# A minibinder against a bacterial four-helix bundle protein

An arginine projected from a helix of the target, a bacterial four-helix bundle protein, setting a positive charge beside a surface of aliphatic side chains and threonines. A 92-residue minibinder faced this site with a four-stranded sheet. All structures and binding outcomes were computed, and none had experimental support.

Target sequence: MTKQELENRLIDFAASIILLTITFEKNYAGNHLLGQITRSSTSPALNYGEAQSAESKKDFIHKMGICLKELRETFVCLKIIEKANLSTDHERLTRAKTEANQLISIFVSSIKTSKNNP

Starting binder sequence: SNRIAYHVKVTEEEKERLRKLIKEGGLEGAYDYVKELVKDFIERNGLESILEKKKKATIFGIKSSTEKYYLFQLDIELEDGDTEMFLIVLPQ

The two are predicted to dock like this:
Amino acid sequence: MTKQELENRLIDFAASIILLTITFEKNYAGNHLLGQITRSSTSPALNYGEAQSAESKKDFIHKMGICLKELRETFVCLKIIEKANLSTDHERLTRAKTEANQLISIFVSSIKTSKNNP
Amino acid sequence: SNRIAYHVKVTEEEKERLRKLIKEGGLEGAYDYVKELVKDFIERNGLESILEKKKKATIFGIKSSTEKYYLFQLDIELEDGDTEMFLIVLPQ
């Protein structure tokens, strides 16, 4: 997978999450998770873009770590939404969980490879 | 810090204006109008304290060809470290 392909995938992921949030229940739990997931779902694309301009491998690994942290937060939010029945768009929720998990695996592997290859 | 997000609803006329601005100047070509729409939303909903407490504002847009929409997001960071996020979802 090219760097451009991964960046586009993160953008599409963020876009899919934002559409999902339109369907969130309008109660305290749904509103709380809306704020959390909006930031955590859009941040990976922004930080990955900055990682491509990193000045060192250490800086790159740091920025990639931020992406991974935000993807994990997004995944947890999606699990909470599902278990609490806070969204009616079950198909998008299922696809989002799958994509979040795949993106997490990509970033784990990329960080590991970067640490192993000076 | 707390994060609060708002879906800013726009009229069909406002959507068409956004599309025209995007066609003429890309996503960034719409930013000034997006700021206007968010300001109007704030005033309509009695949220003017956000403007009083504003420390910093940032705006970005994304185009999703897969989902066939544009997202505009305006983030207002407040003096207390909280962030208010305003979202406009514009179908292509």
């Amino acid at each position: 997978m090219t760097k451009q392909e991964l960046e586009n995938r993160l953008i599409d992921f963020a876009a899919s999450i934002i559409l999902l949030t339109i369907t969130f229940e309008k109660n305290y739990a749904g509103n709380h998770l809306l704020g959390q997931i909006t930031r955590s779902s859009t941040s990976p694309a922004l930080n990955y873009g900055e990682a491509q301009s990193a000045e060192s491998k250490k800086d790159f690994i740091h920025k990639m770590g931020i992406c991974l942290k935000e993807l994990r937060e997004t995944f947890v939010c999606l699990k909470i939404i599902e278990k609490a029945n806070l969204s009616t768009d079950h198909e998008r929720l299922t696809r989002a969980k799958t994509e979040a998990n795949q993106l997490i695996s990509i970033f784990v592997s990329s960080i590991k490879t970067s640490k192993n290859n000076p | 810090s707390n994060r609060i997000a708002y879906h800013v609803k726009v009229t069909e006329e406002e959507k068409e204006r956004l599309r025209k601005l995007i066609k003429e100047g890309g996503l960034e070509g719409a930013y000034d109008y997006v700021k206007e729409l968010v300001k109007d939303f704030i005033e309509r909903n009695g949220l003017e304290s956000i403007l009083e407490k504003k420390k910093k504002a940032t705006i970005f847009g994304i185009k999703s060809s897969t989902e066939k929409y544009y997202l505009f997001q305006l983030d207002i960071e407040l003096e207390d470290g909280d962030t208010e996020m305003f979202l406009i979802v514009l179908p292509q």

## Step 1: Arginine 3 to tyrosine

Mutating binder arginine 3 to tyrosine was predicted to enhance binding over the start. The arginine had formed a salt bridge with target Glu73 but lay close to the like charge of target Arg39. Tyrosine kept the first strand against target Gly35 and Arg39, so relief of repulsion probably outweighed the lost bridge. The mutation was kept.

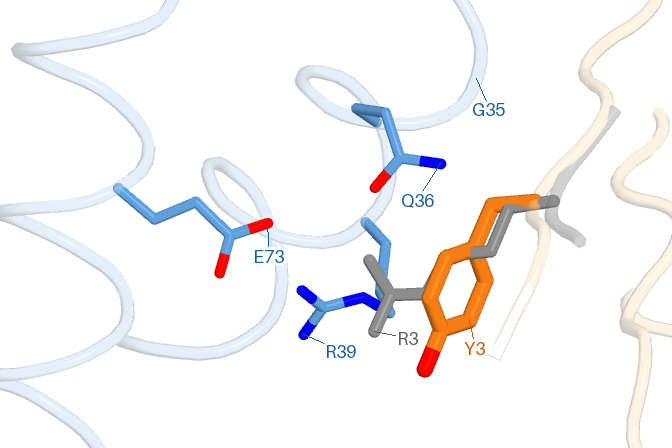
Arginine 3 to tyrosine near target Gly35, Arg39 and Glu73, with the old side chain gray, the new one orange and target residues blue. These views use one predicted model apiece and draw its polar contacts as dashes; some don't hold up in repeat predictions, and the text doesn't count them.

## Step 2: Phenylalanine 60 to tyrosine

The computed binding call for phenylalanine 60 to tyrosine was a large loss. This second-strand ring traded its nonpolar contact with target Leu46 for a hydrogen bond to target Thr42, apparently a poor exchange, and several contacts elsewhere disappeared. Phenylalanine stayed.

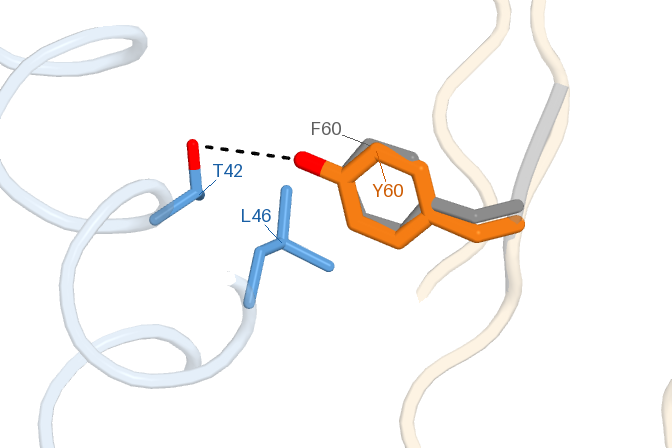
Phenylalanine 60 to tyrosine beside target Thr42 and Leu46.

## Step 3: Leucine 71 to valine, glutamine 73 to asparagine

After leucine 71 to valine and glutamine 73 to asparagine, the binder was predicted to hold on about as tightly as the best design so far. On the third strand, valine preserved leucine's contact with target Ile18, while either amide only grazed target Thr38. Neither mutation was kept.

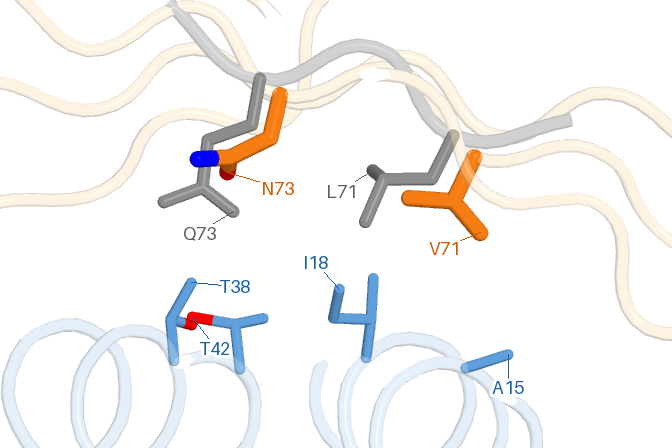
Leucine 71 to valine and glutamine 73 to asparagine near target Ala15, Ile18, Thr38 and Thr42.

## Step 4: Leucine 71 to isoleucine

With leucine 71 to isoleucine introduced, predicted affinity rose sharply. Isoleucine reached target Ala15 as well as Ile18, while binder Glu67 and Tyr69 gave up their contacts with that alanine. Branching nearer the backbone, without valine's loss of a carbon, may have fitted this nonpolar patch better. The mutation was carried forward.

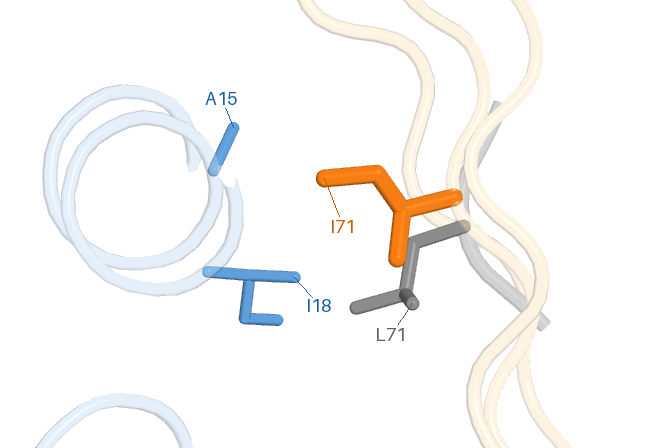
Leucine 71 to isoleucine beside target Ala15 and Ile18.

## Step 5: Serine 64 to threonine, glutamate 67 to lysine

Serine 64 to threonine with glutamate 67 to lysine was predicted to reduce binding greatly. The loop glutamate had touched target Ser16 and Leu19 and paired with target Arg92, whereas lysine found no lasting partner. The second-strand serine's hydrogen bond to target Asp12 also vanished. Charge reversal was a plausible cause, but either mutation could have contributed, and both were discarded.

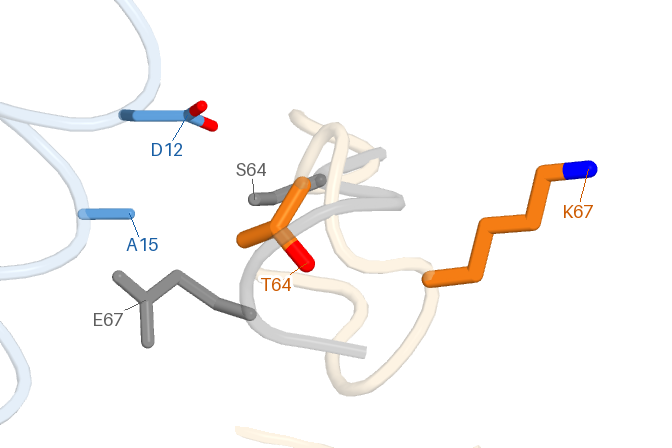
Serine 64 to threonine and glutamate 67 to lysine near target Asp12 and Ala15, with the old binder laid onto the new pose.

## Step 6: Glutamate 67 to serine

For glutamate 67 to serine, the predicted binding call was a loss. Serine merely brushed target Ala15 and Leu19 and could not replace the salt bridge to target Arg92, suggesting that glutamate's charge and reach were useful. Glutamate remained.

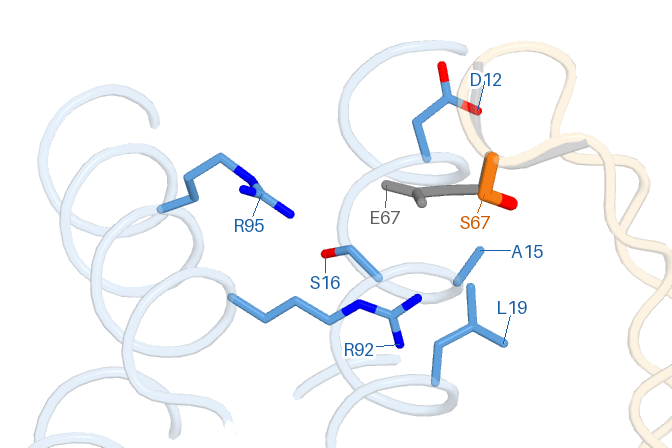
Glutamate 67 to serine with target Ala15, Ser16, Leu19 and Arg92.

## Step 7: Lysine 63 to phenylalanine, tyrosine 69 to valine

After lysine 63 to phenylalanine and tyrosine 69 to valine, the modelled binder held on more tightly than the best design so far. Second-strand position 63 still only skimmed target Ile11, and third-strand position 69 still rested against target Leu19. Binder Ile62 and Glu67, however, gained contact with target Ala15. The smaller valine may have let them settle closer, though neither mutation was tested alone. Both were kept.

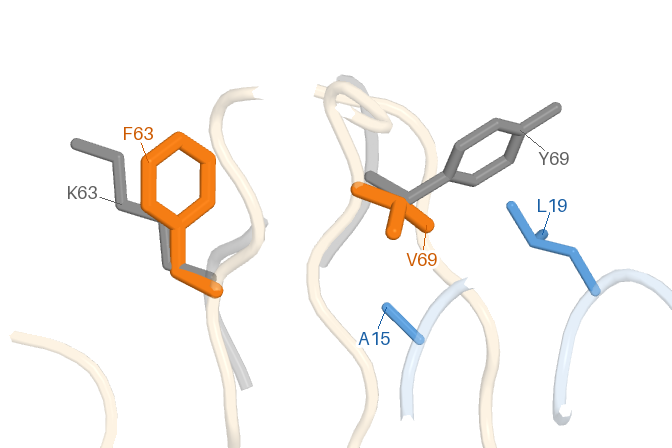
Lysine 63 to phenylalanine and tyrosine 69 to valine, with target Ala15 and Leu19.

## Step 8: Methionine 85 to arginine

With methionine 85 to arginine introduced, computed affinity fell steeply. The fourth-strand methionine had lain across target Gly35, Thr38 and Arg39. Arginine instead formed hydrogen bonds to target Thr42 and the backbone of target Thr38, which seemingly could not repay the lost packing. Methionine was retained.

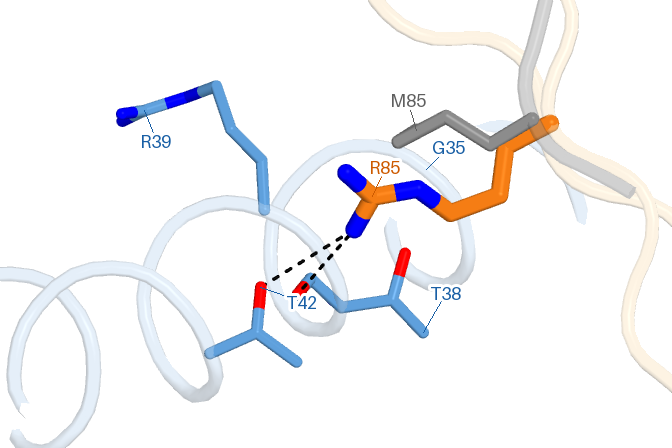
Methionine 85 to arginine among target Gly35, Thr38, Arg39 and Thr42.

## Step 9: Phenylalanine 63 to isoleucine, methionine 85 to histidine

Phenylalanine 63 to isoleucine with methionine 85 to histidine was predicted to reduce binding. Of methionine's partners, histidine kept only target Thr38. Position 63 remained marginal, but neighbouring binder Ile62 lost target Ile11 and Ala15. Either mutation could have been responsible, and neither was adopted.

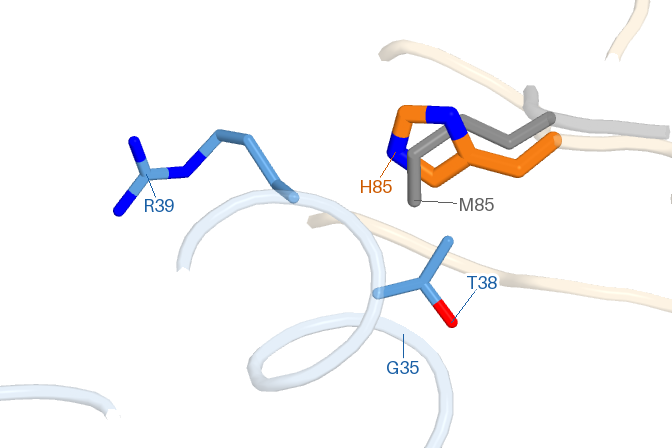
Methionine 85 to histidine beside target Gly35, Thr38 and Arg39.

## Step 10: Isoleucine 4 to valine, alanine 5 to glutamine

The computed call for isoleucine 4 to valine with alanine 5 to glutamine was a large loss of binding. On the first strand, position 4 lost a faint contact with target Gly35. Alanine had nestled against target Leu34 and Thr38. Glutamine kept the leucine contact and took over binder His7's hydrogen bond to target Thr21, and the binder shifted, perhaps for lack of room. The mutations were not separated, and both were dropped.

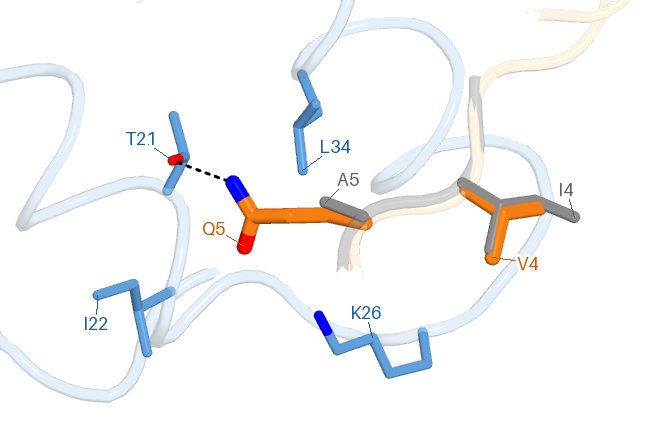
Isoleucine 4 to valine and alanine 5 to glutamine near target Thr21, Ile22 and Leu34, with the old binder laid onto the new pose.

## Step 11: Tyrosine 3 to tryptophan

After tyrosine 3 to tryptophan, the binder was expected to grip about as tightly as the best design so far. The larger ring kept target Gly35 and Arg39 and added target Gln36, without evident benefit. Tyrosine stayed.

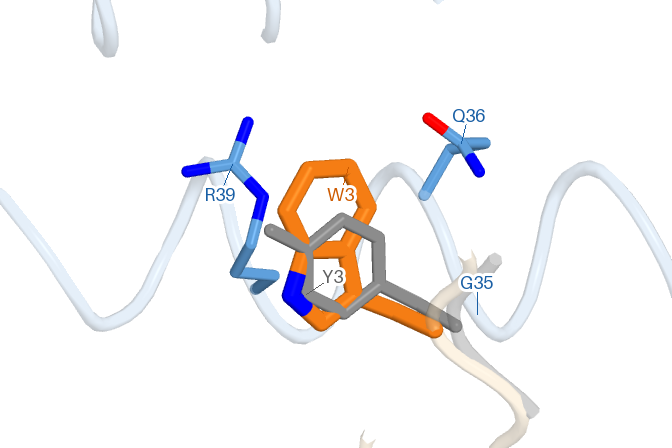
Tyrosine 3 to tryptophan beside target Gly35, Gln36 and Arg39.

## Step 12: Isoleucine 71 to aspartate

With isoleucine 71 to aspartate in place, predicted affinity dropped sharply. Aspartate still met target Ile18 but lost target Ala15, and binder Leu87 parted from target Ile18. Stripping water from a carboxylate against this nonpolar surface was probably costly. Isoleucine remained.

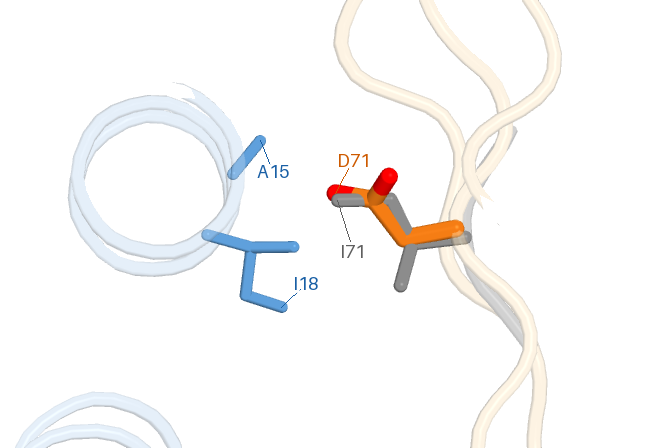
Isoleucine 71 to aspartate beside target Ala15 and Ile18.

## Step 13: Leucine 87 to phenylalanine

Leucine 87 to phenylalanine was predicted to weaken binding greatly. The fourth-strand leucine had spanned target Ile18 and Thr38. Phenylalanine made no stable contact, the binder moved, and its Ala5 and His7 left target Leu34. The ring was probably too bulky, and it was rejected.

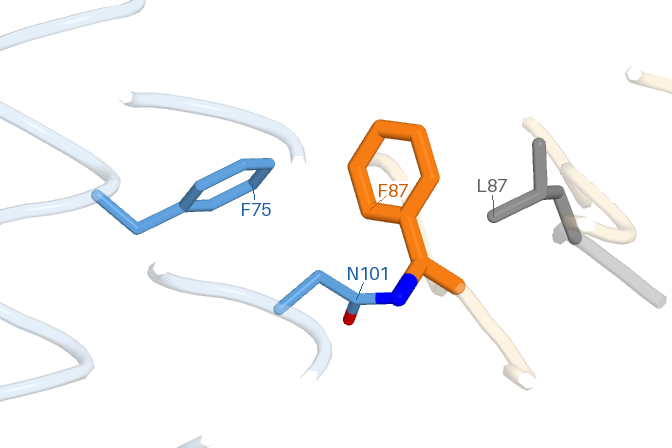
Leucine 87 to phenylalanine with target Phe75 and Asn101, the old binder laid onto the new pose.

## Step 14: Isoleucine 62 to phenylalanine

The predicted binding call for isoleucine 62 to phenylalanine was a heavy loss. The second-strand isoleucine had leaned on target Ile11 and Ala15. The variant could not be placed reliably on the target, so crowding remained a conjecture. Isoleucine was retained.

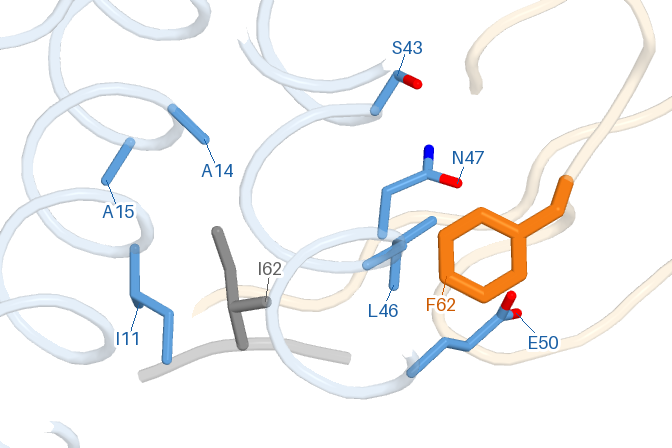
Isoleucine 62 to phenylalanine near target Ile11, Ala14, Ala15 and Leu46, with the variant laid onto the earlier design's pose.

## Step 15: Tyrosine 3 to histidine

After tyrosine 3 to histidine, the modelled binder held on about as firmly as the best design so far. Histidine kept target Gly35 and Arg39 and added a hydrogen bond to the latter. All the rings tried here fared alike, suggesting that covering this spot without a positive charge sufficed. Tyrosine stayed.

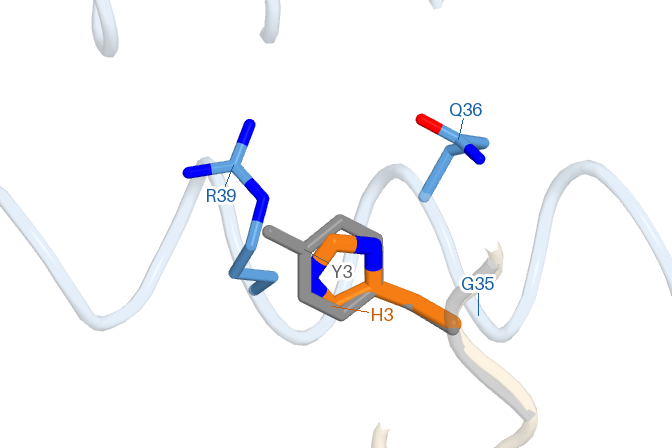
Tyrosine 3 to histidine beside target Gly35, Gln36 and Arg39.

## Step 16: Leucine 87 to threonine

With leucine 87 to threonine introduced, computed affinity fell far. No trustworthy arrangement of the complex emerged, so contacts could not explain the result. Threonine may have been too short and polar to span target Ile18 and Thr38 as leucine had. Leucine remained.

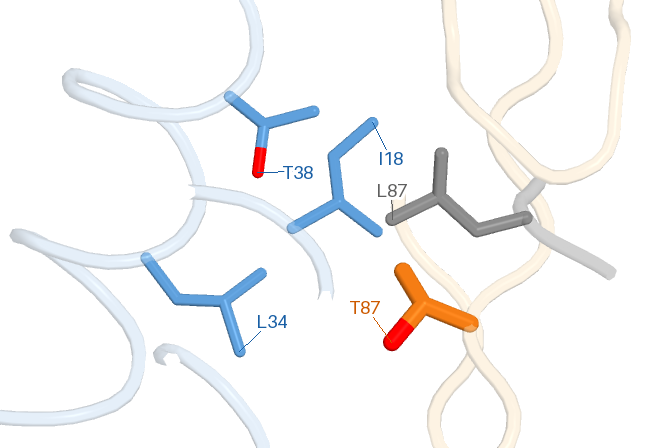
Leucine 87 to threonine with target Ile18, Leu34 and Thr38.

## The final design

The best design was that of step 7, predicted to bind far better than the start. It combined arginine 3 to tyrosine, lysine 63 to phenylalanine, tyrosine 69 to valine and leucine 71 to isoleucine.

Final binder sequence: SNYIAYHVKVTEEEKERLRKLIKEGGLEGAYDYVKELVKDFIERNGLESILEKKKKATIFGIFSSTEKVYIFQLDIELEDGDTEMFLIVLPQ

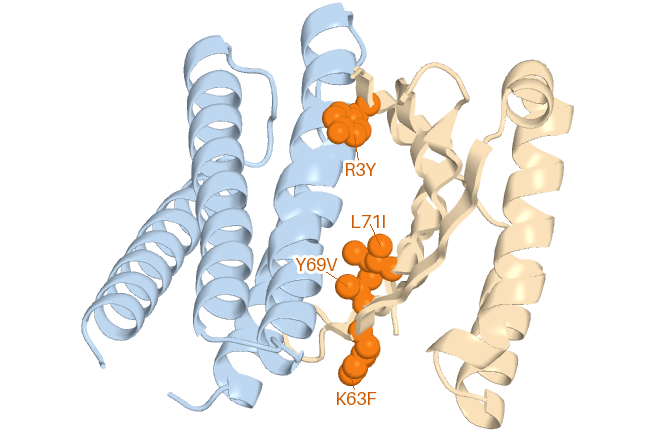
The final complex, with the target pale blue, the binder pale orange and side chains differing from the start as orange spheres.

## What this target wanted from a binder

The predictions favored a closely fitted nonpolar face on the binder: Ile71 against target Ala15 and Ile18, Ile62 against target Ile11 and Ala15, Leu87 across target Ile18 and Thr38, Met85 along target Gly35, Thr38 and Arg39, and Phe60 against target Leu46. A small residue at binder position 5 also seemed preferable, though only a paired mutation tested it.

Around that face, they favored an uncharged ring at binder position 3, beside target Arg39, and glutamate at position 67, opposite target Arg92. The final model also held hydrogen bonds from binder His7 to target Thr21 and from binder Ser64 and Thr66 to target Asp12.

The predictions disfavored phenylalanine at binder positions 62 and 87 and polar or charged replacements at 60, 71, 85 and 87, even where these brought new hydrogen bonds.